User: The target is lipoprotein LppJ from Mycobacterium asiaticum, possibly a single domain of it: MGAIFVSVDRLHATPADALSRADNVSDEQSRAQAVGAAGRVVDVAGLRPTTAGYLLMSCGGHEDPPYQGAIHLTFALPTEQRADTYFQTVAAALRSDGWIEGLPPGGHAYGSTLSKDGVTVILYRHDDNPGLGVLRLYGECRNTNDHRNDATGWVDVTSQVGLGR

The starting nanobody, numbered sequentially like the target, is: QVQLQESGGGLVQAGGSLRLSCAASGTTVSLNSTGWYRQAPGKEREFVATILFLGSTYYADSVKGRFTISRDNAKNTVYLQMNSLKPEDTAVYYCAVKDWLRPDGRYWGQGTQVTVSS

Backbone model:
């Protein structure tokens, strides 16, 4: 048996090819994934949300399909705890819930990036309001419904992600 | 590419009012957070006001009750209404946007001079 050269690449379809035909989700499934994951993060990390918006966002940034659900959430930081320690505690709580930490985001204080089940969250201290944290959440890029001609904007989902919801 | 153009600055007497405008292109103000910042000669830039994508607003303590940030989504423009101006409000005023599509990015305008005389 000789060395297997370039033929290994030619024997496999790429994962994107295999998945693209099977992976479409509805607008409601995209929203349910994003809002549900944000609520779970709020619960696990004990966040105190102040605002949360939902947007069905183009994955490529050009308004074209495919789309992913997205959450932008602000939360209050505790006044009795150092912010750096608090963000470490938040990240640790998420890791304990099975989130995998990646490279931190550039340009933000105390930032973390974590992923679970195709959902990505980015957490950091608000650049201009030191009493707030920011959570950005991106769902799976699986929604192929065409929204190029739709008027879109952030939908207020604060009540759907808060404690006691 | 993102471009921000401030306007509306000028010379005004203490107690007067000005309205600054920040016209944006290459980004959508209703999908992003936009803020105003200022820098007086010899001082560090300081935060003035921000409007978040859902319309919530935050202000520096030094301007609360005197300044109001707002936006016009149809014109893709953010405003800073400045009332009861004081000499210490003299500075170059900048707008900046945090573009959601580029989570690590913030874009700045060129600035507009506000001078409050007494």
């Amino acid at each position: 048996m000789g060395a297997i050269f370039v033929s290994v690449d030619r024997l496999h379809a790429t994962p994107a090819d295999a998945l693209s035909r099977a992976d479409n989700v509805s607008d409601e499934q995209s929203r349910a994934q994003a809002v549900g994951a944000a609520g779970r993060v709020v619960d696990v990390a004990g966040l105190r949300p102040t605002t949360a918006g939902y947007l069905l966002m183009s994955c490529g940034g050009h308004e074209d399909p495919p789309y992913q659900g997205a959450i932008h959430l602000t939360f209050a930081l505790p006044t009795e705890q150092r912010a750096d320690t608090y963000f470490q505690t938040v990240a640790a709580a998420l890791r304990s819930d099975g989130w995998i930490e990646g490279l931190p985001p550039g340009g933000h204080a105390y930032g973390s990036t974590l992923s679970k089940d195709g959902v990505t969250v980015i957490l950091y201290r608000h650049d201009d309001n030191p009493g707030l944290g920011v959570l950005r959440l991106y769902g799976e890029c699986r929604n192929t419904n065409d929204h190029r001609n739709d008027a879109t904007g952030w939908v207020d989902v604060t009540s759907q992600v808060g404690l006691g919801r | 590419q993102v471009q921000l153009q401030e306007s509306g600055g000028g010379l005004v007497q203490a107690g007067g009012s000005l309205r600054l405008s920040c016209a944006a292109s290459g980004t959508t103000v209703s999908l992003n957070s936009t803020g105003w910042y200022r820098q007086a000669p010899g001082k560090e830039r300081e935060f003035v006001a921000t409007i978040l994508f859902l319309g919530s607003t935050y202000y520096a303590d030094s301007v609360k009750g005197r300044f109001t940030i707002s936006r016009d989504n149809a014109k893709n423009t953010v405003y800073l209404q400045m009332n009861s101006l004081k000499p210490e409000d003299t500075a170059v005023y900048y707008c900046a946007v945090k573009d959601w599509l580029r989570p690590d990015g913030r874009y700045w305008g060129q600035g507009t001079q506000v001078t409050v005389s007494s």

Advisor: Every structure and binding effect here is computed rather than measured.

User: What is the expected effect on binding of F53D and Y58W in CDR2, with R106D in CDR3?

Advisor: Binding is likely impaired, so the starting design stays. Originally, F53 packs against the target's G53, H72 and W154, Y58 rests on its L132, and R106 forms a salt bridge with its D127. The mutant has no reliable pose. Placing aspartates beside an aromatic patch and an acidic loop may be costly, but the replacements cannot be judged separately.

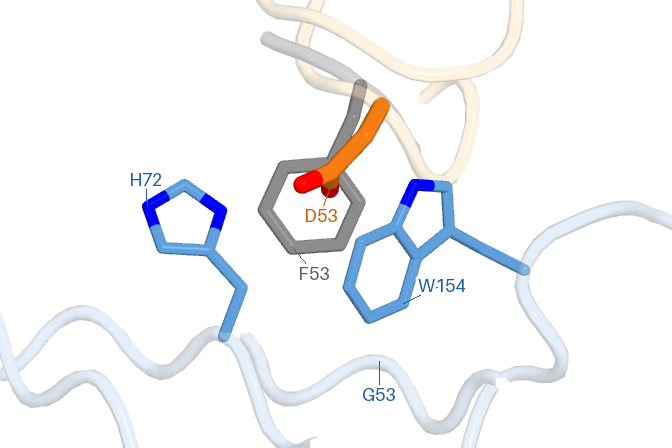
F53D near the target's G53, H72 and W154, with the old side chain gray, the new one orange and target residues blue. In every panel, a dashed line is a polar contact in that particular model; the text follows the consensus of the predictions, so the two can differ.

User: Suppose someone swaps in F53P, with D99M in CDR3. Is that an upgrade?

Advisor: Yes, a large predicted upgrade, and both replacements carry forward. Proline keeps the contacts with the target's H72 and W154 but gives up G53. Position 99 only grazes the target's R136 before and after, and the binder's L101 moves from the target's M57 to G61. Proline may stiffen CDR2 in a useful shape, though neither replacement is isolated here.

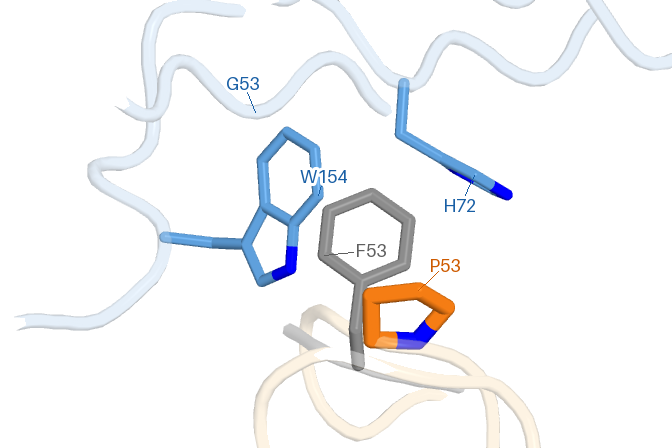
F53P beside the target's G53, H72 and W154.

User: Does the nanobody bind better or worse with S33H in CDR1 and L52Q in CDR2?

Advisor: Much worse, by prediction, than the best design so far. S33 only brushes the target's H72, and L52 its T74 and H126, yet the mutant cannot be placed with confidence. Histidine might crowd the interface, or polar glutamine might unsettle CDR2.

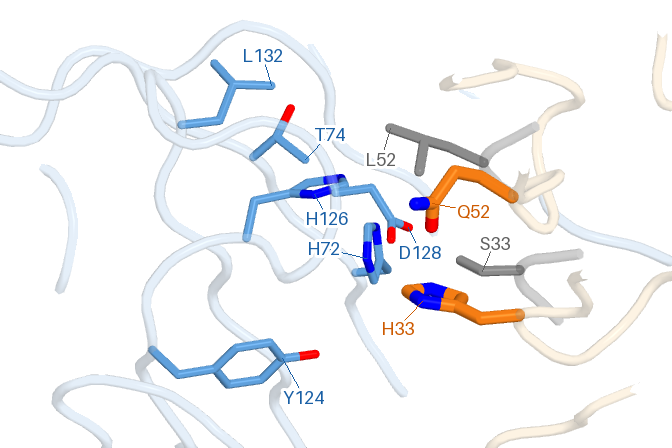
S33H and L52Q, with target residues including H72, T74 and H126.

User: Does L54T, in CDR2, help or hurt?

Advisor: It is predicted to hurt badly. Leucine lies across the target's strand residues A52 and G53 and its loop residues W154 and D156. With threonine, no dependable pose emerges. A shorter, more polar side chain probably cannot cover that patch.

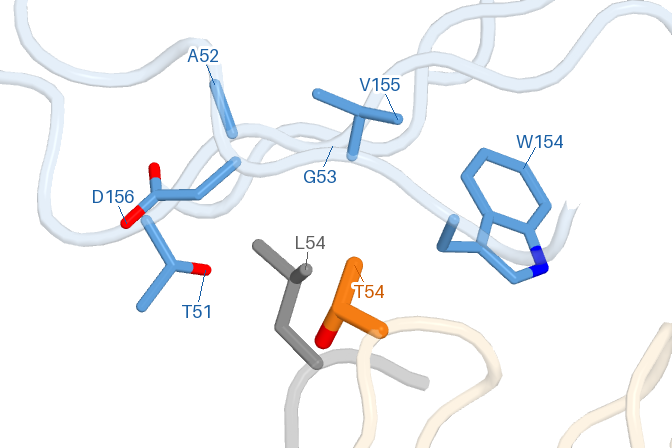
L54T near the target's A52, G53, W154 and D156.

User: Should S56Y, also in CDR2, count as a gain-of-binding mutant?

Advisor: No, the predictions show a heavy loss. Serine just grazes the target's T51, whereas tyrosine packs against it and hydrogen-bonds to the target's D156. The binder's L54 and L101 also pick up V155 and M57. However, its P53 loses H72, L54 loses A52, and P103 loses a backbone hydrogen bond to H108. The bulky ring seems to gain contacts by disturbing the surrounding fit.

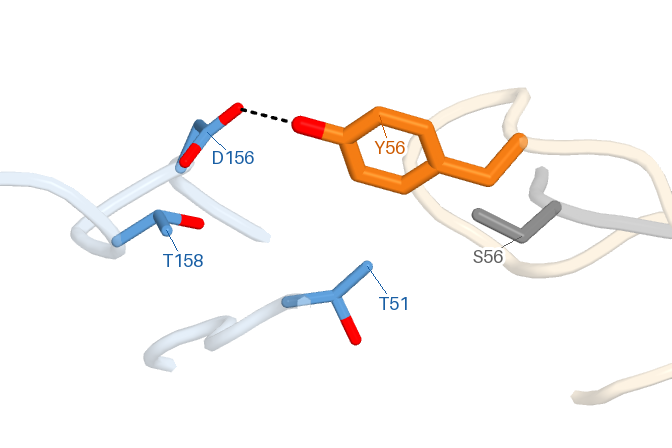
S56Y with the target's T51, D156 and T158.

User: How is L54V expected to compare with the best design so far?

Advisor: It likely binds less well. Where leucine sits firmly on the target's A52, G53, W154 and D156, valine only skims T51, A52, G53 and W154. Valine is still hydrophobic, so leucine's reach appears to matter too.

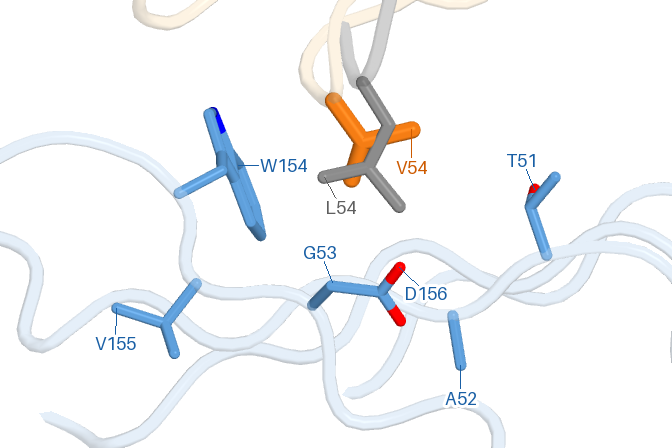
L54V facing the target's T51, A52, G53 and W154.

User: Would W100Y and P103N together, in CDR3, be an upgrade?

Advisor: No, a predicted downgrade. W100 nestles among the target's M57, A70, I71, H72, R136, Y138 and W154. Tyrosine keeps H72, R136, W154 and a backbone hydrogen bond to Y138, but loses the other packing. Asparagine holds neither P103's packing on the target's R136 nor its backbone bond to H108. The pose shifts, and a new salt bridge from the binder's D104 to R136 does not compensate. Added polarity at either position could be responsible.

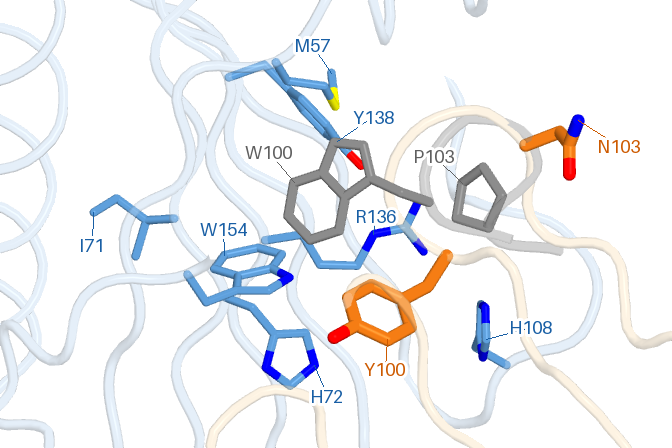
W100Y and P103N among target residues including M57, H108, R136 and Y138.

User: Is binding better or worse after L52A and Y58K in CDR2, plus L101Q in CDR3?

Advisor: Far worse, according to the model, with no trustworthy pose. In the best design so far, L52 lightly touches the target's T74 and H126, Y58 lies against its N129, and L101 against its G61. Each replacement removes hydrophobic surface, which may explain the loss, but none can be singled out.

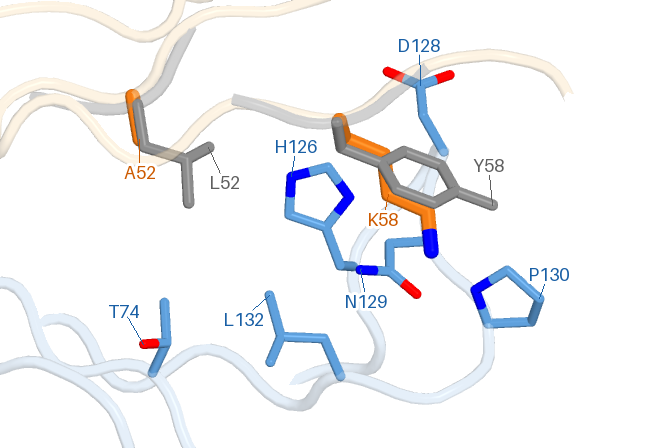
Y58K and L52A laid onto the earlier design's pose, near the target's T74, H126 and N129.

User: Do L54A and L101H help or hurt the interaction?

Advisor: They are expected to hurt severely, and the pose becomes uncertain. Alanine removes most of the side chain covering the target's A52, G53, W154 and D156, while histidine puts a polar ring where leucine meets its G61. The other replacements at 54 suggest that shortening could suffice, though histidine may contribute.

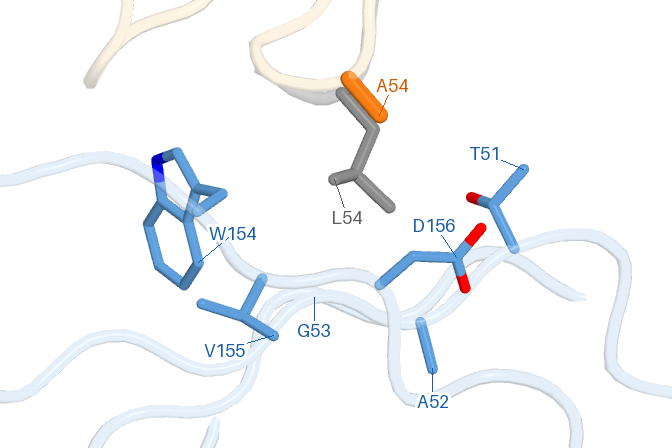
L54A laid onto the earlier design's pose, beside the target's A52, G53, W154 and D156.

User: Does P53F, combined with K98R in CDR3, gain binding?

Advisor: No, it is predicted to lose a great deal. Phenylalanine still meets the target's H72 and W154, and arginine keeps lysine's salt bridge to its D127. Elsewhere, the binder's L54 loses A52, P103 loses its bond to H108, and L101 trades G61 for M57. This fits a shaping role for proline, but the bulkier arginine could also be responsible.

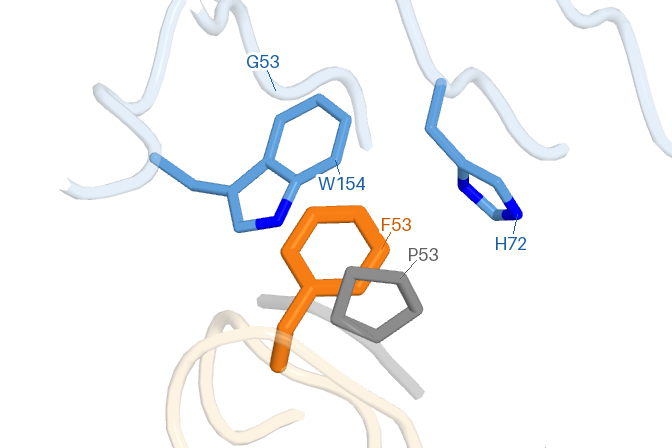
P53F next to the target's G53, H72 and W154.

User: What is the expected outcome of S30T, in CDR1?

Advisor: Binding is likely comparable, so serine stays. Both small hydroxyl side chains only graze the target's W154. The binder's L101 loses contact with the target's G61 at no evident cost, suggesting that contact matters little.

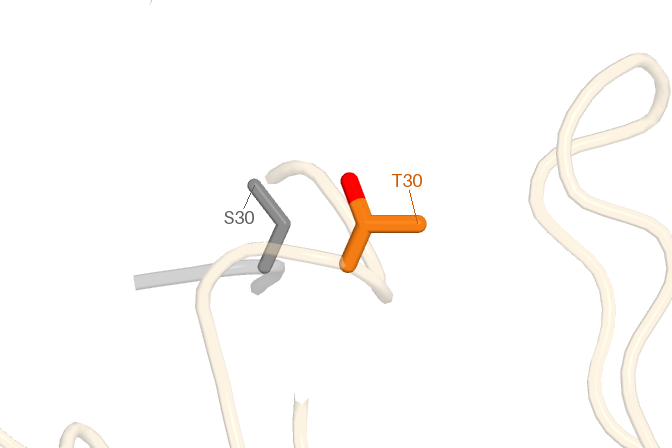
S30T, with no target residue close enough to be drawn.

User: Suppose S30D and Y58H go in, with D104S in CDR3. Is that an upgrade?

Advisor: No, a steep predicted downgrade, without a credible pose. The replacements add charge near the target's W154, shrink the ring resting on its N129, and shorten the side chain against its G106. Any of these might matter, and the contacts do not reveal which.

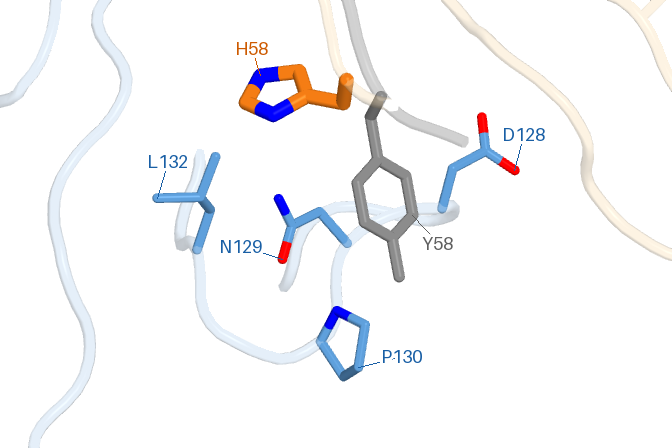
Y58H near the target's D128, N129, P130 and L132.

User: Does it bind better or worse with Y58S, M99I and R106Y?

Advisor: Much worse, the predictions say, and the mutant's placement is unclear. Y58 rests on the target's N129, M99 grazes its R136, and R106 forms salt bridges with its D127 and D128. Tyrosine cannot supply that charge, and serine lacks the ring at 58. Both are plausible costs, though isoleucine's share is unknown.

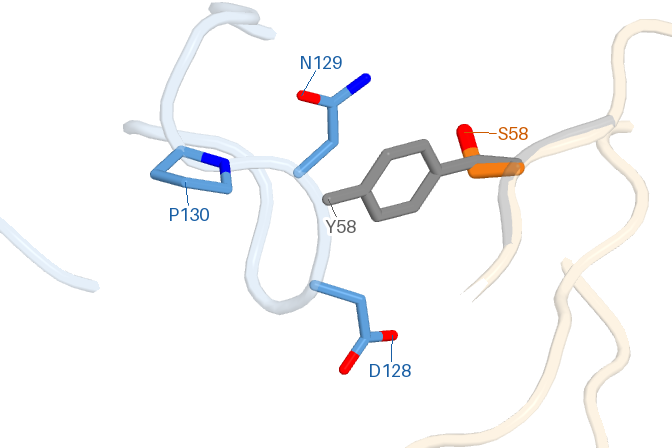
Y58S laid onto the earlier design's pose, by the target's D128, N129 and P130.

User: Does W100F help or hurt?

Advisor: It is predicted to help greatly, and this mutant becomes the best design so far. Phenylalanine keeps tryptophan's packing on the target's M57, A70, I71, R136, Y138 and W154, dropping H72 in this model. Its backbone now hydrogen-bonds to R136 as well as Y138. The binder's K98 gains a salt bridge to D128, P103 reaches I122, and L101 returns from G61 to M57. A smaller, nonpolar ring probably lets CDR3 settle closer to the target's strands. Tyrosine, similar in size, carries a hydroxyl and appears only alongside P103N.

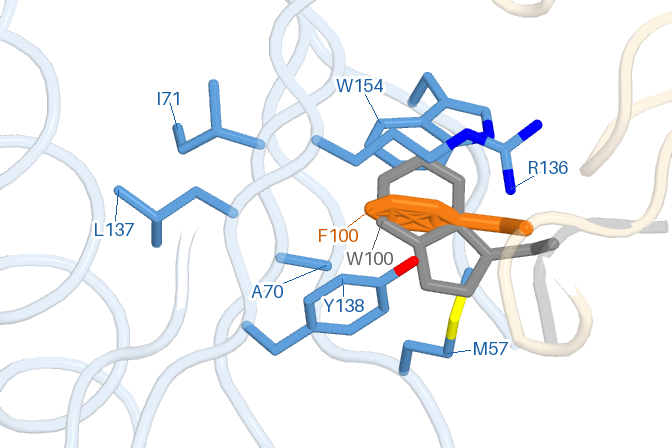
W100F among target residues including M57, A70, I71, R136, Y138 and W154.

User: Is D104N with R106G a gain-of-binding mutant?

Advisor: No, it is expected to lose binding. Asparagine preserves aspartate's packing and hydrogen bond with the target's G106 and adds contact with its P105. Glycine, however, gives up arginine's packing on the target's D127 and its salt bridges to D127 and D128. That lost charge pairing is the likelier cause, although the replacements come together.

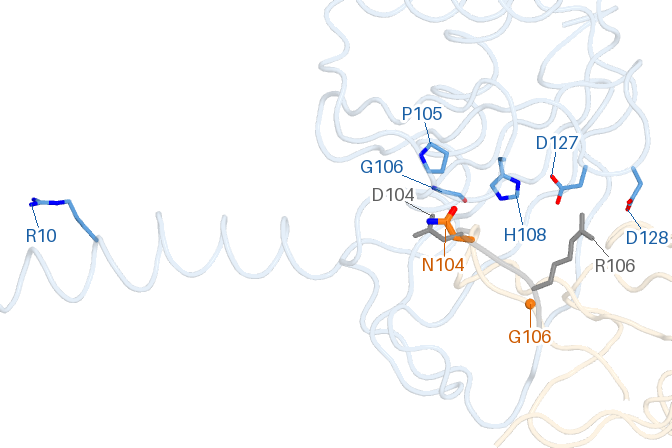
D104N and R106G, with target residues including P105, G106, D127 and D128.

User: How should P53A compare with the best design so far?

Advisor: Binding is likely much impaired. Alanine keeps the target's W154 but loses its H72. Over in CDR3, the binder's K98 loses its bridge to D128 and P103 loses I122. This replacement isolates proline's value, which may lie in both its compact ring and its restraint of the backbone.

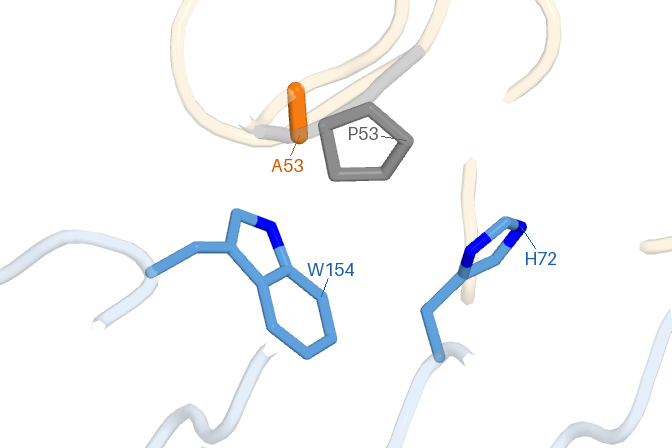
P53A beside the target's H72 and W154.

User: Would M99D, P103V and G105K, all in CDR3, be an upgrade?

Advisor: Yes, a predicted upgrade, and all are kept. Position 99 bonds to the target's R136 through the backbone with either side chain. Valine retains proline's packing on the target's I122 and R136 and its backbone bond to H108, while also reaching the target's P105. Neither glycine nor lysine at the binder's 105 makes lasting contact. Valine's extra packing is a plausible explanation, but the credit cannot be divided.

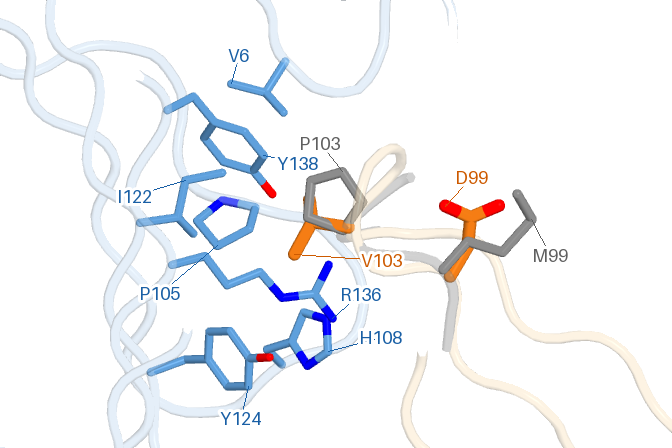
P103V and M99D near target residues including P105, H108, I122 and R136.

User: Which design is best overall, and what does this target want?

Advisor: That last mutant is best, with a confidently modelled interface and far better predicted binding than the start. It carries F53P, W100F, P103V and G105K, with position 99 back to aspartate: QVQLQESGGGLVQAGGSLRLSCAASGTTVSLNSTGWYRQAPGKEREFVATILPLGSTYYADSVKGRFTISRDNAKNTVYLQMNSLKPEDTAVYYCAVKDFLRVDKRYWGQGTQVTVSS

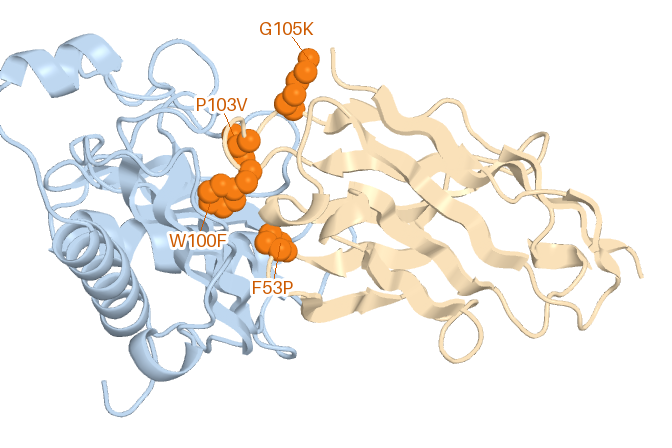
The final complex, target pale blue and binder pale orange, with side chains that differ from the start as orange spheres.

In CDR2, the predictions favor proline at 53 against the target's H72 and W154, and leucine at 54 reaching across its A52, G53, W154 and D156. In CDR3, they favor phenylalanine at 100 in the pocket around the target's M57, A70, I71 and Y138, with backbone bonds to R136 and Y138. A compact nonpolar residue at 103 appears to suit the target's I122 and R136.

The target's acidic D127 and D128 seem to want positive partners, supplied by the binder's K98 and R106. Framework residues Y37 and F47 also meet D128, and the backbone of the binder's L31 bonds to the target's W154, though these positions are never varied. The binder's S33, L52, Y58 and L101 change only in combinations that fare worse, so keeping them is a cautious choice.

The predictions disfavor alanine at 53, shorter side chains at 54, a bulky ring at 56 and, less certainly, removing the positive charge at 106. New contacts appear most useful when the existing fit of both loops survives.